How do you grip a protein surface where greasy side chains sit right beside charged ones? That is the problem posed by this site on the cytochrome b6-f complex iron-sulfur subunit from Mucispirillum schaedleri. Isoleucines and aromatic rings share a patch of strands and loops with lysines, glutamates and asparagines. Covering the nonpolar groups is usually favorable, but burying a polar group without a partner carries a cost.

The target sequence: MQVLLSKLKRRSLLKLLWLAPFAALYKYLIPKVKKENFISVPLAALPFKGAYLIKDKHTGIIKNNEGIKVFSISCTHLGCVLNVENDKFICPCHGSVFDLEGSVLKGPALKPLKHLEYKIENENIIVYI

The starting binder, a 118-residue nanobody: QVQLVETGGGLVQPGGSLKLSCAASGSISNIALVGWYRQAPGKQRELVATMTSAGNAQSEDSVKGRFTISRDNAKNTVYLQMNSLKPEDTAVYYCNAIPYSDPGGPYWGQGTQVTVSS

Predicted structure:
């Protein structure tokens, strides 16, 4: 029993030692891809309340009763660019409907809209896509 | 850890005035965008006023001319001066803030009660 446990423990330690250089090398070899893909919109361009759409970047900035939220306006069904009508996102392709919180109101889409990260710098909202 | 603290609420007669304060503490060093919101019992929260650090102010039509948003950058504090108060202004008032150096969404306070009654 003790000899078997000693052999197993030693083999496990040797396996961990071999994995440690690969884990460290993996960390150094993973390229930190600097995403240069972002959108900068002046805060003054946002409406007091409602949606500001950047359709060629598939991005919607929503200023609502919960503050500022940013969504991808690619429909979660097949990726068509959404429109905004009557305080809802409307997919022109297959008629999916989302509320301005990104939740599905009407299919065929089944998943909510993707949230995008943002920050504010120098009187601009910067959205990461 | 970031906290927003609203103060200045209370009971006031119609036609009276209150000045609300929203102070940021913790890791937030500058407020880039602030908003004042209010929620009456049984109603959805509504946006009342916003201000950027550049001083661009916007407000809901129903409060224009009565409410004035201002800020003190040295104290990281935003104010809402409320004049000519009406019973319809009765609500819990919340501030939110988005600092320059912090990614993502707004920070919220716990709110301060404003009651306008005869």
């Amino acid at each position: 029993m003790q000899v078997l446990l000693s052999k197993l423990k030693r083999r496990s330690l040797l396996k961990l030692l071999w994995l440690a250089p690969f884990a460290a090398l993996y960390k150094y070899l993973i390229p930190k891809v600097k995403k240069e893909n972002f959108i900068s919109v002046p805060l003054a361009a946002l409406p007091f309340k409602g949606a500001y759409l950047i359709k060629d970047k598939h991005t919607g900035i929503i200023k609502n009763n919960e503050g500022i939220k940013v969504f991808s306006i690619s429909c979660t069904h097949l990726g068509c660019v959404l429109n905004v009508e009557n305080d809802k996102f409307i997919c022109p392709c297959h008629g999916s409907v989302f509320d301005l919180e990104g939740s599905v109101l009407k299919g065929p889409a089944l998943k909510p809209l993707k949230h995008l990260e943002y920050k504010i710098e120098n009187e601009n909202i910067i959205v990461y896509i | 850890q970031v906290q927003l603290v609203e103060t200045g609420g209370g009971l006031v007669q119609p036609g009276g005035s209150l000045k609300l304060s929203c102070a940021a503490s913790g890791s937030i060093s500058n407020i880039a965008l602030v908003g004042w919101y209010r929620q009456a019992p049984g109603k959805q929260r509504e946006l009342v006023a916003t201000m950027t650090s550049a001083g661009n102010a916007q407000s809901e039509d129903s409060v224009k001319g009565r409410f004035t948003i201002s800020r003190d950058n040295a104290k990281n504090t935003v104010y809402l001066q409320m004049n000519s108060l009406k019973p319809e202004d009765t609500a819990v008032y919340y501030c939110n803030a988005i600092p320059y150096s912090d990614p993502g969404g707004p920070y919220w306070g716990q709110g301060t009660q404003v009651t306008v009654s005869s």

Residues are numbered sequentially along each chain, not by an antibody scheme. All the structures and outcomes here are model predictions, and none has been checked by experiment. Each design makes one change to the current lead, which at first is the starting nanobody.

Is it true that S59T, in the binder's CDR2, would leave binding unaffected?

Prediction: Yes, essentially unaffected. Serine only grazes the target's F48, and threonine does the same. The extra methyl group finds no new contact, and the change is not kept.

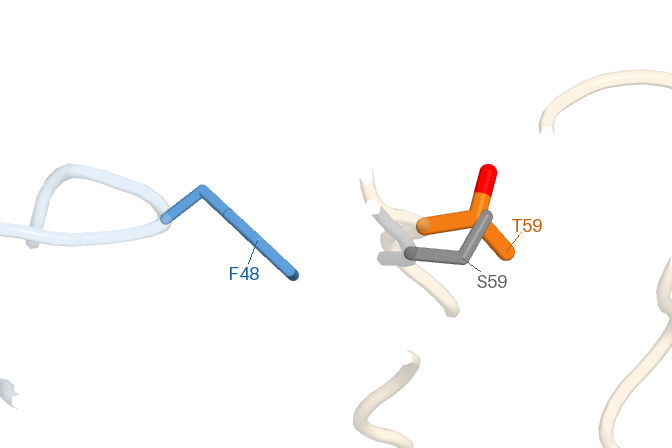
S59T beside the target's F48, with the old side chain in gray, the new one in orange and target residues in blue. Dashes in these pictures mark polar contacts in a single prediction; only those that persist from model to model count as bonds in the text.

Relative to the current lead, would L33R in CDR1 be expected to raise or lower binding?

Prediction: Lower it, most likely. The leucine rests against the target's I68 and I120, and with arginine the binder has no reliable placement. A plausible reading is that a long, charged side chain suits these isoleucines poorly. L33 stays.

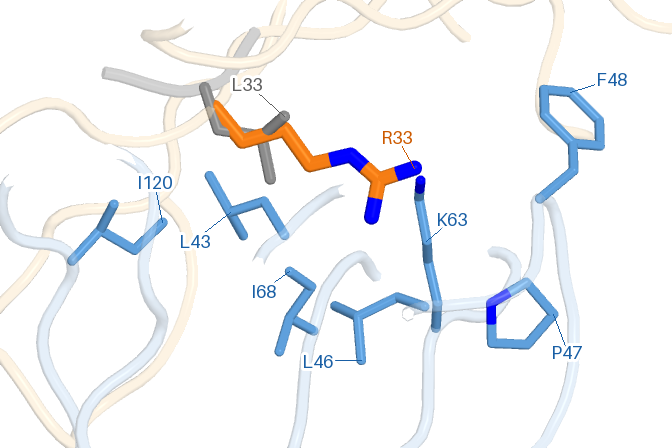
L33R laid onto the earlier design's pose, with target residues including K63, I68 and I120.

Should we expect S53N, in CDR2, to leave binding intact or change it?

Prediction: Change it, for the better. The serine hydrogen-bonds to the target's E123, whereas asparagine only brushes that residue. The contacts don't explain the gain, though it suggests this hydrogen bond is dispensable. The design with S53N becomes the current lead.

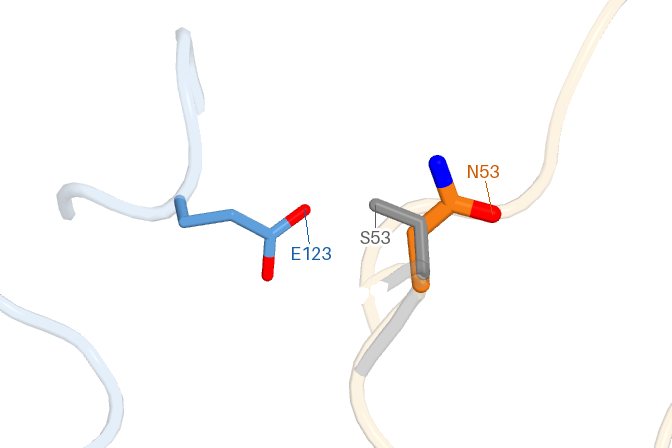
S53N next to the target's E123.

Would N53G, at the same position, leave binding unaffected?

Prediction: Yes, more or less. Glycine, like asparagine, makes only glancing contact with the target's E123. Nearby, the binder's T52 settles against E123 while its Y100 loses a hydrogen bond to it. The asparagine side chain seems to contribute little directly, but the lead keeps it.

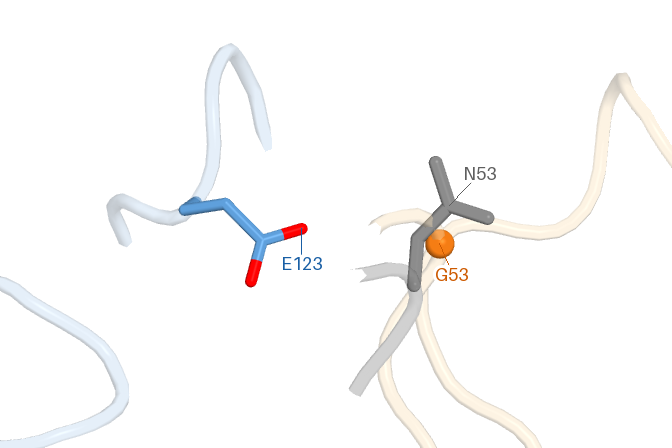
N53G next to the target's E123.

Is Q58F, also in CDR2, expected to raise or lower binding?

Prediction: Lower it, and by a lot. The glutamine lies against the target's F48 and hydrogen-bonds to K63. Phenylalanine cannot make that bond, and the variant has no dependable pose. The polar tip may matter in this arrangement, so Q58 stays.

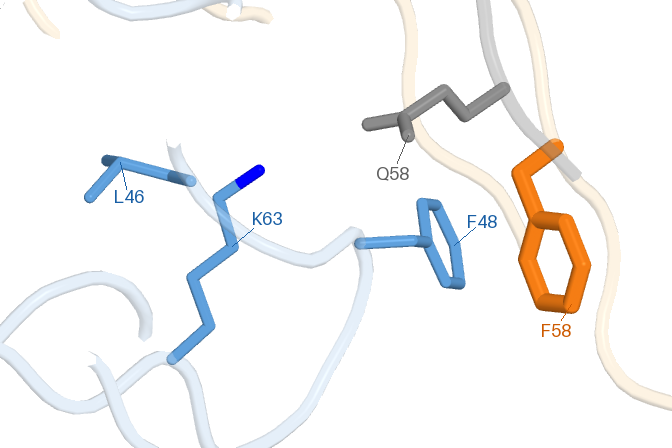
Q58F with the target's L46, F48 and K63.

With N53 now in place, should L33R leave binding intact or change it?

Prediction: Change it, much for the worse. The leucine's contact with the target's I68 and I120 is again given up, and again no convincing complex emerges. Besides the mismatch with nonpolar neighbors, arginine might bring its positive charge too near the target's K63. The change is dropped.

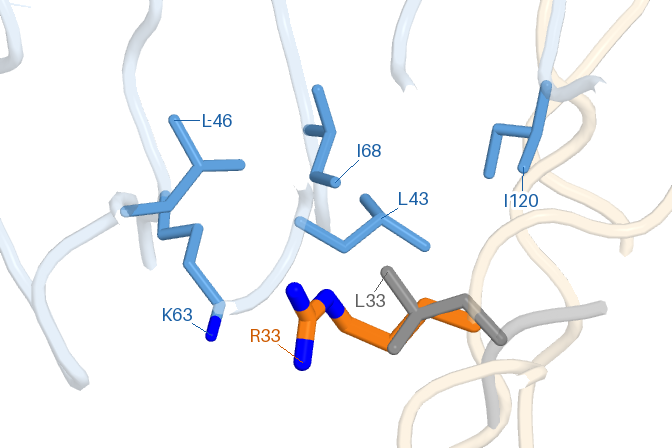
L33R laid onto the earlier design's pose, with the target's L43, L46, K63, I68 and I120.

Is it true that Q58I would make no difference to binding?

Prediction: No, binding would drop sharply. Isoleucine is smaller than phenylalanine, yet it too leaves the binder without a trustworthy pose. Neither can replace glutamine's hydrogen bond to the target's K63, which suggests that in this lead, nonpolar surface near F48 is not enough. Q58 remains.

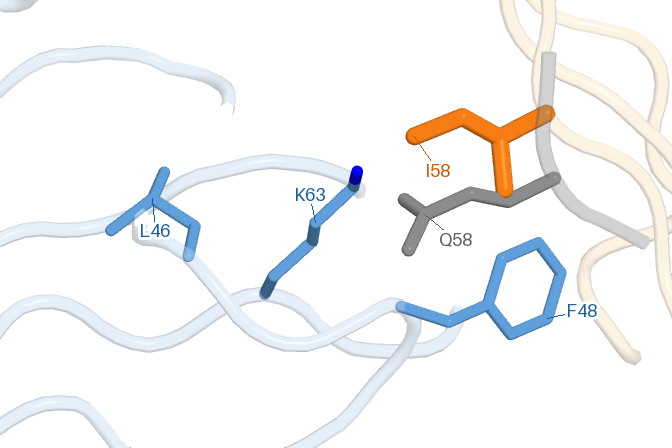
Q58I with the target's L46, F48 and K63.

Would N53K be expected to strengthen or weaken binding?

Prediction: Weaken it, most likely. A lysine near the target's E123 could in principle form a salt bridge, but this one only skims the glutamate, as asparagine does. The contacts offer no clear reason for the decline, and N53 is retained.

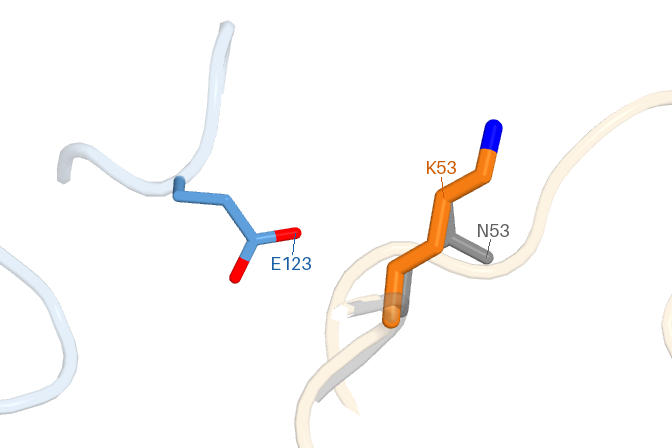
N53K next to the target's E123.

Should we expect P106A, in CDR3, to preserve binding or alter it?

Prediction: Alter it, greatly for the better. Proline makes only faint contact with the target's E66 and Y118. Alanine sits against E66 and forms a backbone-to-backbone hydrogen bond with it. Proline has no backbone NH and restricts the chain's shape, so replacing it probably helps the loop pair with the target's main chain.

The whole pose shifts too. The binder's L33, N56 and I98 gain contact with the target's K63, A44 and G67, respectively. Its Y37 and R45 give up their contacts with N65, and T52 leaves L43. The gain may therefore reflect the new seating as well as the new bond. This design becomes the current lead.

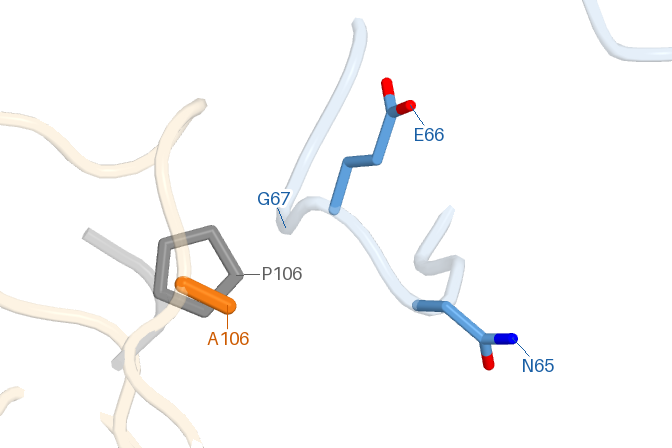
P106A, with the old binder laid onto the new pose, beside the target's N65, E66 and G67.

Would S101Y, also in CDR3, leave binding unaffected?

Prediction: No, binding would fall steeply. The serine has no lasting contact with the target, and tyrosine only just reaches I120. Meanwhile the binder's G104 loses its backbone hydrogen bonds to the target's K69 and Y118, and its N56 leaves A44. The bulky ring apparently disturbs the loop while offering little in return. S101 stays.

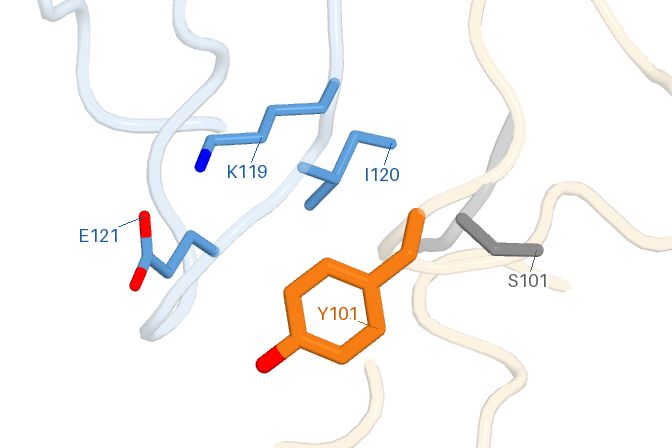
S101Y, with the old binder laid onto the new pose, beside the target's K119, I120 and E121.

Relative to the current lead, would I98L in CDR3 raise or lower binding?

Prediction: Lower it considerably. Isoleucine nestles against the target's K63, G67 and I68, while leucine meets I120 instead, and the pose moves. The binder regains the Y37 and R45 contacts with N65 and the Q58 bond to K63. However, L33 leaves K63, and T52 and A54 lose their hydrogen bonds to E123.

The two side chains are isomers, so shape is the likely cause: isoleucine branches at the beta carbon, and leucine one carbon farther out. I98 is kept.

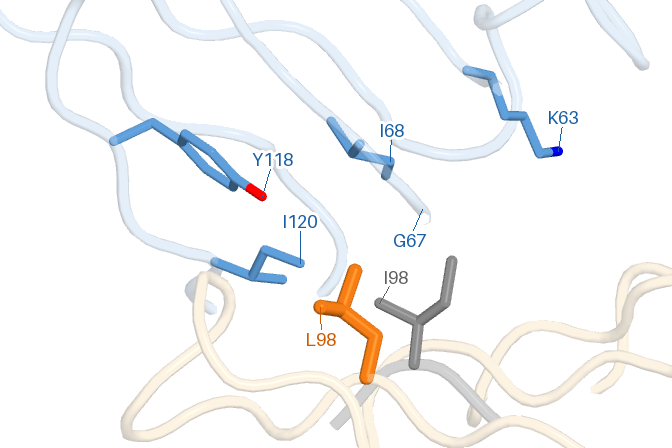
I98L with the target's K63, G67, I68, Y118 and I120.

On the lead that carries A106, should Q58F leave binding intact or change it?

Prediction: Leave it intact. In this pose, glutamine touches the target's F48 but hydrogen-bonds to the backbone of L46 rather than to K63. Phenylalanine lies against both F48 and A44, while the binder's N56 loses contact with A44.

The change that was so costly earlier is now tolerated, perhaps because the new pose no longer relies on a bond from this position to K63. With no clear gain, the lead keeps Q58.

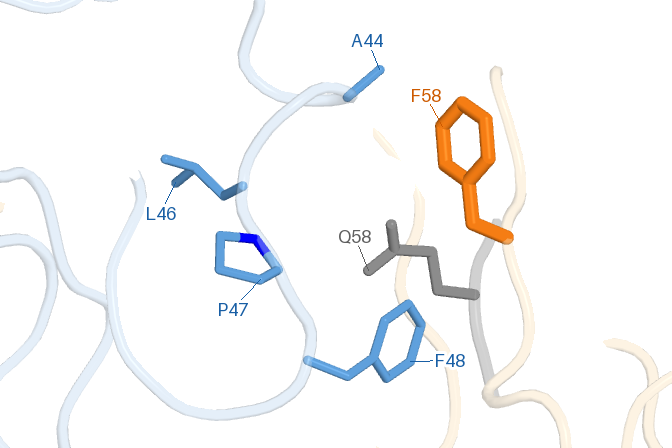
Q58F with the target's A44, L46, P47 and F48.

Is it true that G105N, in CDR3, would have no effect on binding?

Prediction: No, binding would rise. Glycine and asparagine both form a backbone-to-backbone hydrogen bond with the target's E66. Elsewhere, the binder's L47 gains contact with K63 and its T52 with E123, while N56 leaves A44 and A106 no longer sits snugly against E66.

Asparagine is less flexible than glycine and may steady the loop, though the contacts don't establish a cause. The design with G105N becomes the current lead.

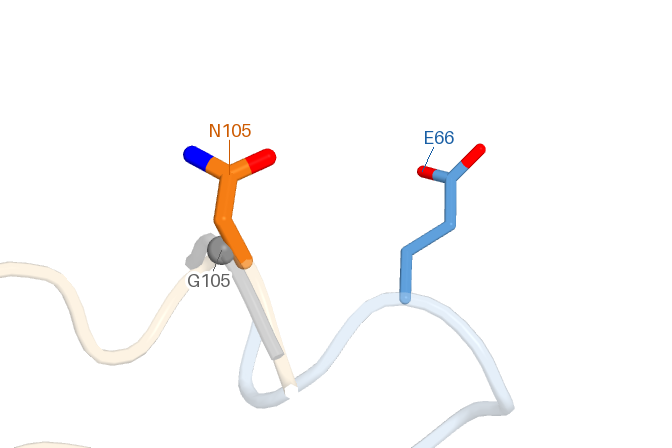
G105N next to the target's E66.

Would I28L, in CDR1, be expected to raise or lower binding?

Prediction: Neither; binding would likely stay as it is. Neither residue makes sustained contact with the target. The same swap that matters so much at position 98 seems harmless away from the interface, and it is not carried forward.

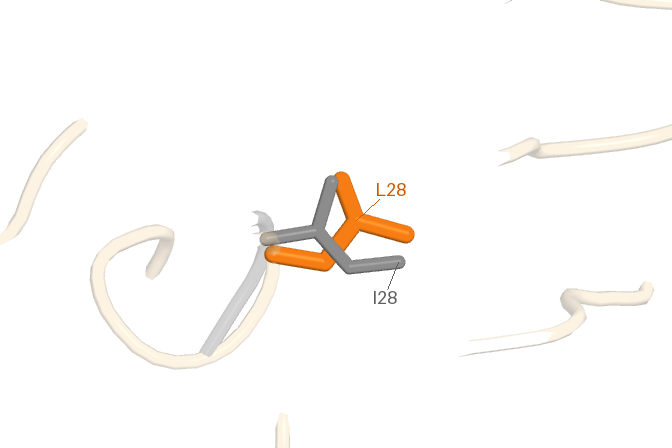
I28L, with no target residue close enough to be drawn.

Should we expect V34I, also in CDR1, to leave binding intact or change it?

Prediction: Leave it intact. Although this position is next to the binder's L33, neither valine nor isoleucine engages the target consistently. The added carbon is tolerated without evident benefit, and V34 stays.

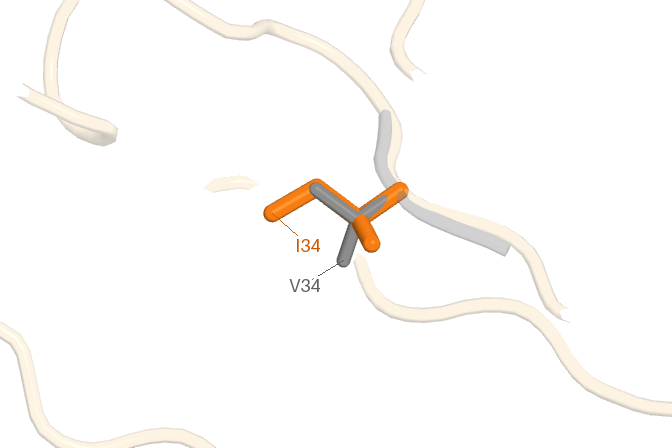
V34I, with no target residue close enough to be drawn.

Would A32M, in the same loop, leave binding unaffected?

Prediction: No, binding would drop. Alanine touches the target's I120, and methionine reaches L43 and I68 as well. The binder's E60 gains a salt bridge to the target's K49, and its Y100 gains contact and a hydrogen bond with E123. But T52 loses both its contact and its hydrogen bond with E123, and L47 leaves K63.

The larger side chain seems to win its contacts at the expense of a better fit nearby. A32 is kept.

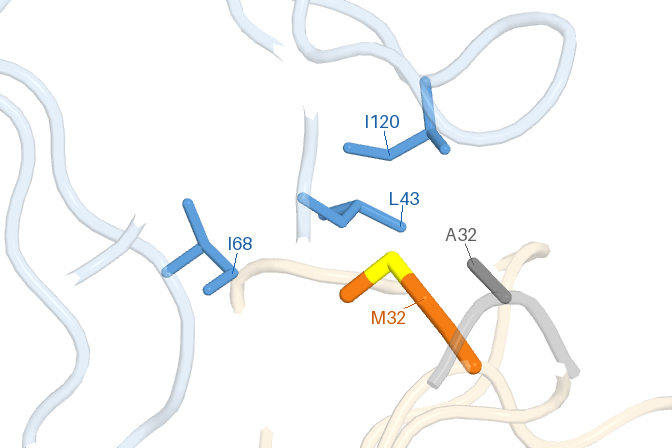
A32M with the target's L43, I68 and I120.

Is N96Q, at the base of CDR3, expected to raise or lower binding?

Prediction: Neither, most likely. Asparagine just brushes the target's N65, while the longer glutamine hydrogen-bonds to K63 and to the backbone of N64 and N65. These bonds may only repay the cost of shedding water and fixing a flexible side chain in place. The lead keeps N96.

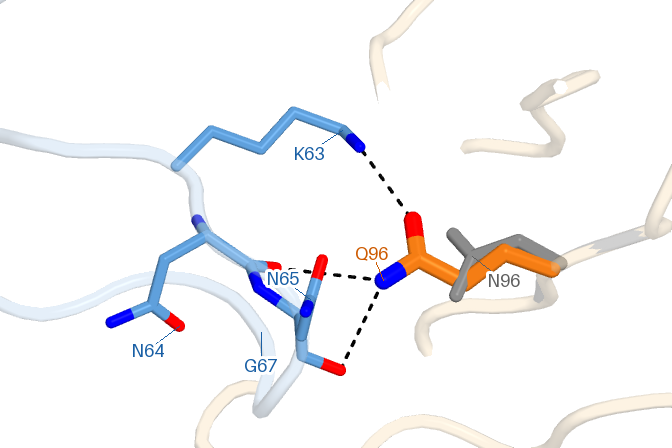
N96Q with the target's K63, N64, N65 and G67.

Should I98V leave binding intact or change it?

Prediction: Leave it essentially intact. Valine keeps isoleucine's contacts with the target's K63 and I68 but not with G67. The binder's N96 picks up a hydrogen bond to K63 as its L47 loses touch with that lysine. Valine is beta-branched like isoleucine and unlike leucine, which supports the idea that branching matters more here than size. The lead is unchanged.

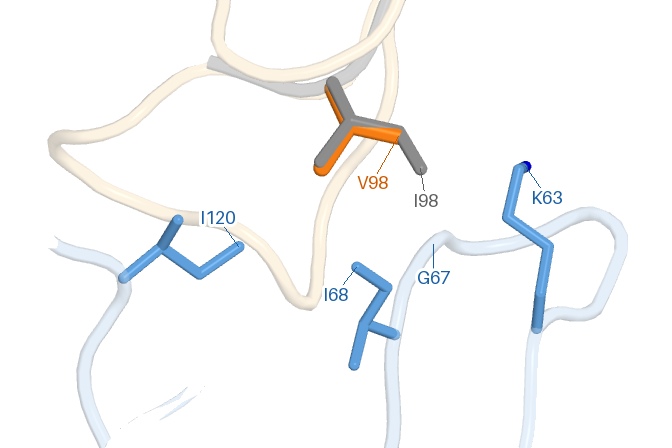
I98V with the target's K63, G67, I68 and I120.

The best design overall carries S53N, P106A and G105N. It is predicted to bind far better than the starting nanobody, and its interface is modelled with confidence.

Its sequence: QVQLVETGGGLVQPGGSLKLSCAASGSISNIALVGWYRQAPGKQRELVATMTNAGNAQSEDSVKGRFTISRDNAKNTVYLQMNSLKPEDTAVYYCNAIPYSDPGNAYWGQGTQVTVSS

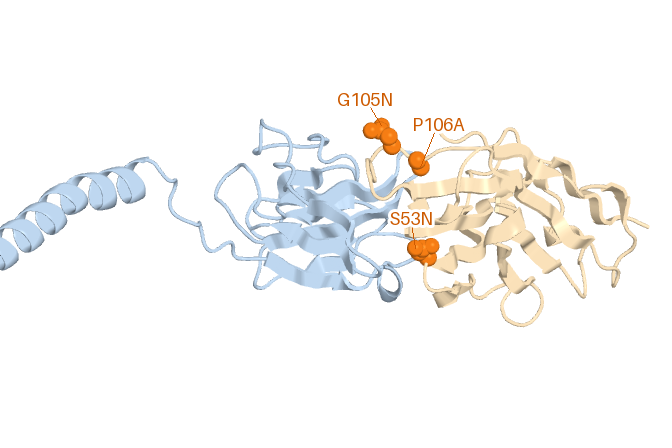
The final complex, with the target in pale blue, the binder in pale orange and the side chains that differ from the start as orange spheres.

So what does this target want? Above all, the predictions favor a CDR3 that can pair with it through the backbone. The binder's P103 hydrogen-bonds with the target's I68, G104 with K69 and Y118, and N105 and A106 with E66. Alanine is preferred to proline at 106, and asparagine to glycine at 105. On either side of this stretch, the binder's Y100 lies against the target's I120 and N122, and its W108 against N65.

For the patch around the target's K63, I68 and I120, the predictions favor nonpolar side chains of the right shape: a small alanine at binder position 32, leucine at 33, and beta-branched isoleucine or valine at 98. The target's F48 is covered by the binder's L47, Q58 and E60. Glutamine at 58 suits both poses, whereas phenylalanine is tolerated only in the later one. The target's E123 is held by the binder's T52 and the backbone of A54, with asparagine or glycine doing best between them at 53.

The predictions argue against arginine at 33, lysine at 53, leucine at 98, methionine at 32 and tyrosine at 101. They also give little reason to chase extra contacts for their own sake, since added hydrogen bonds or nonpolar surface can leave predicted binding flat, or lower it when the surrounding fit is disturbed.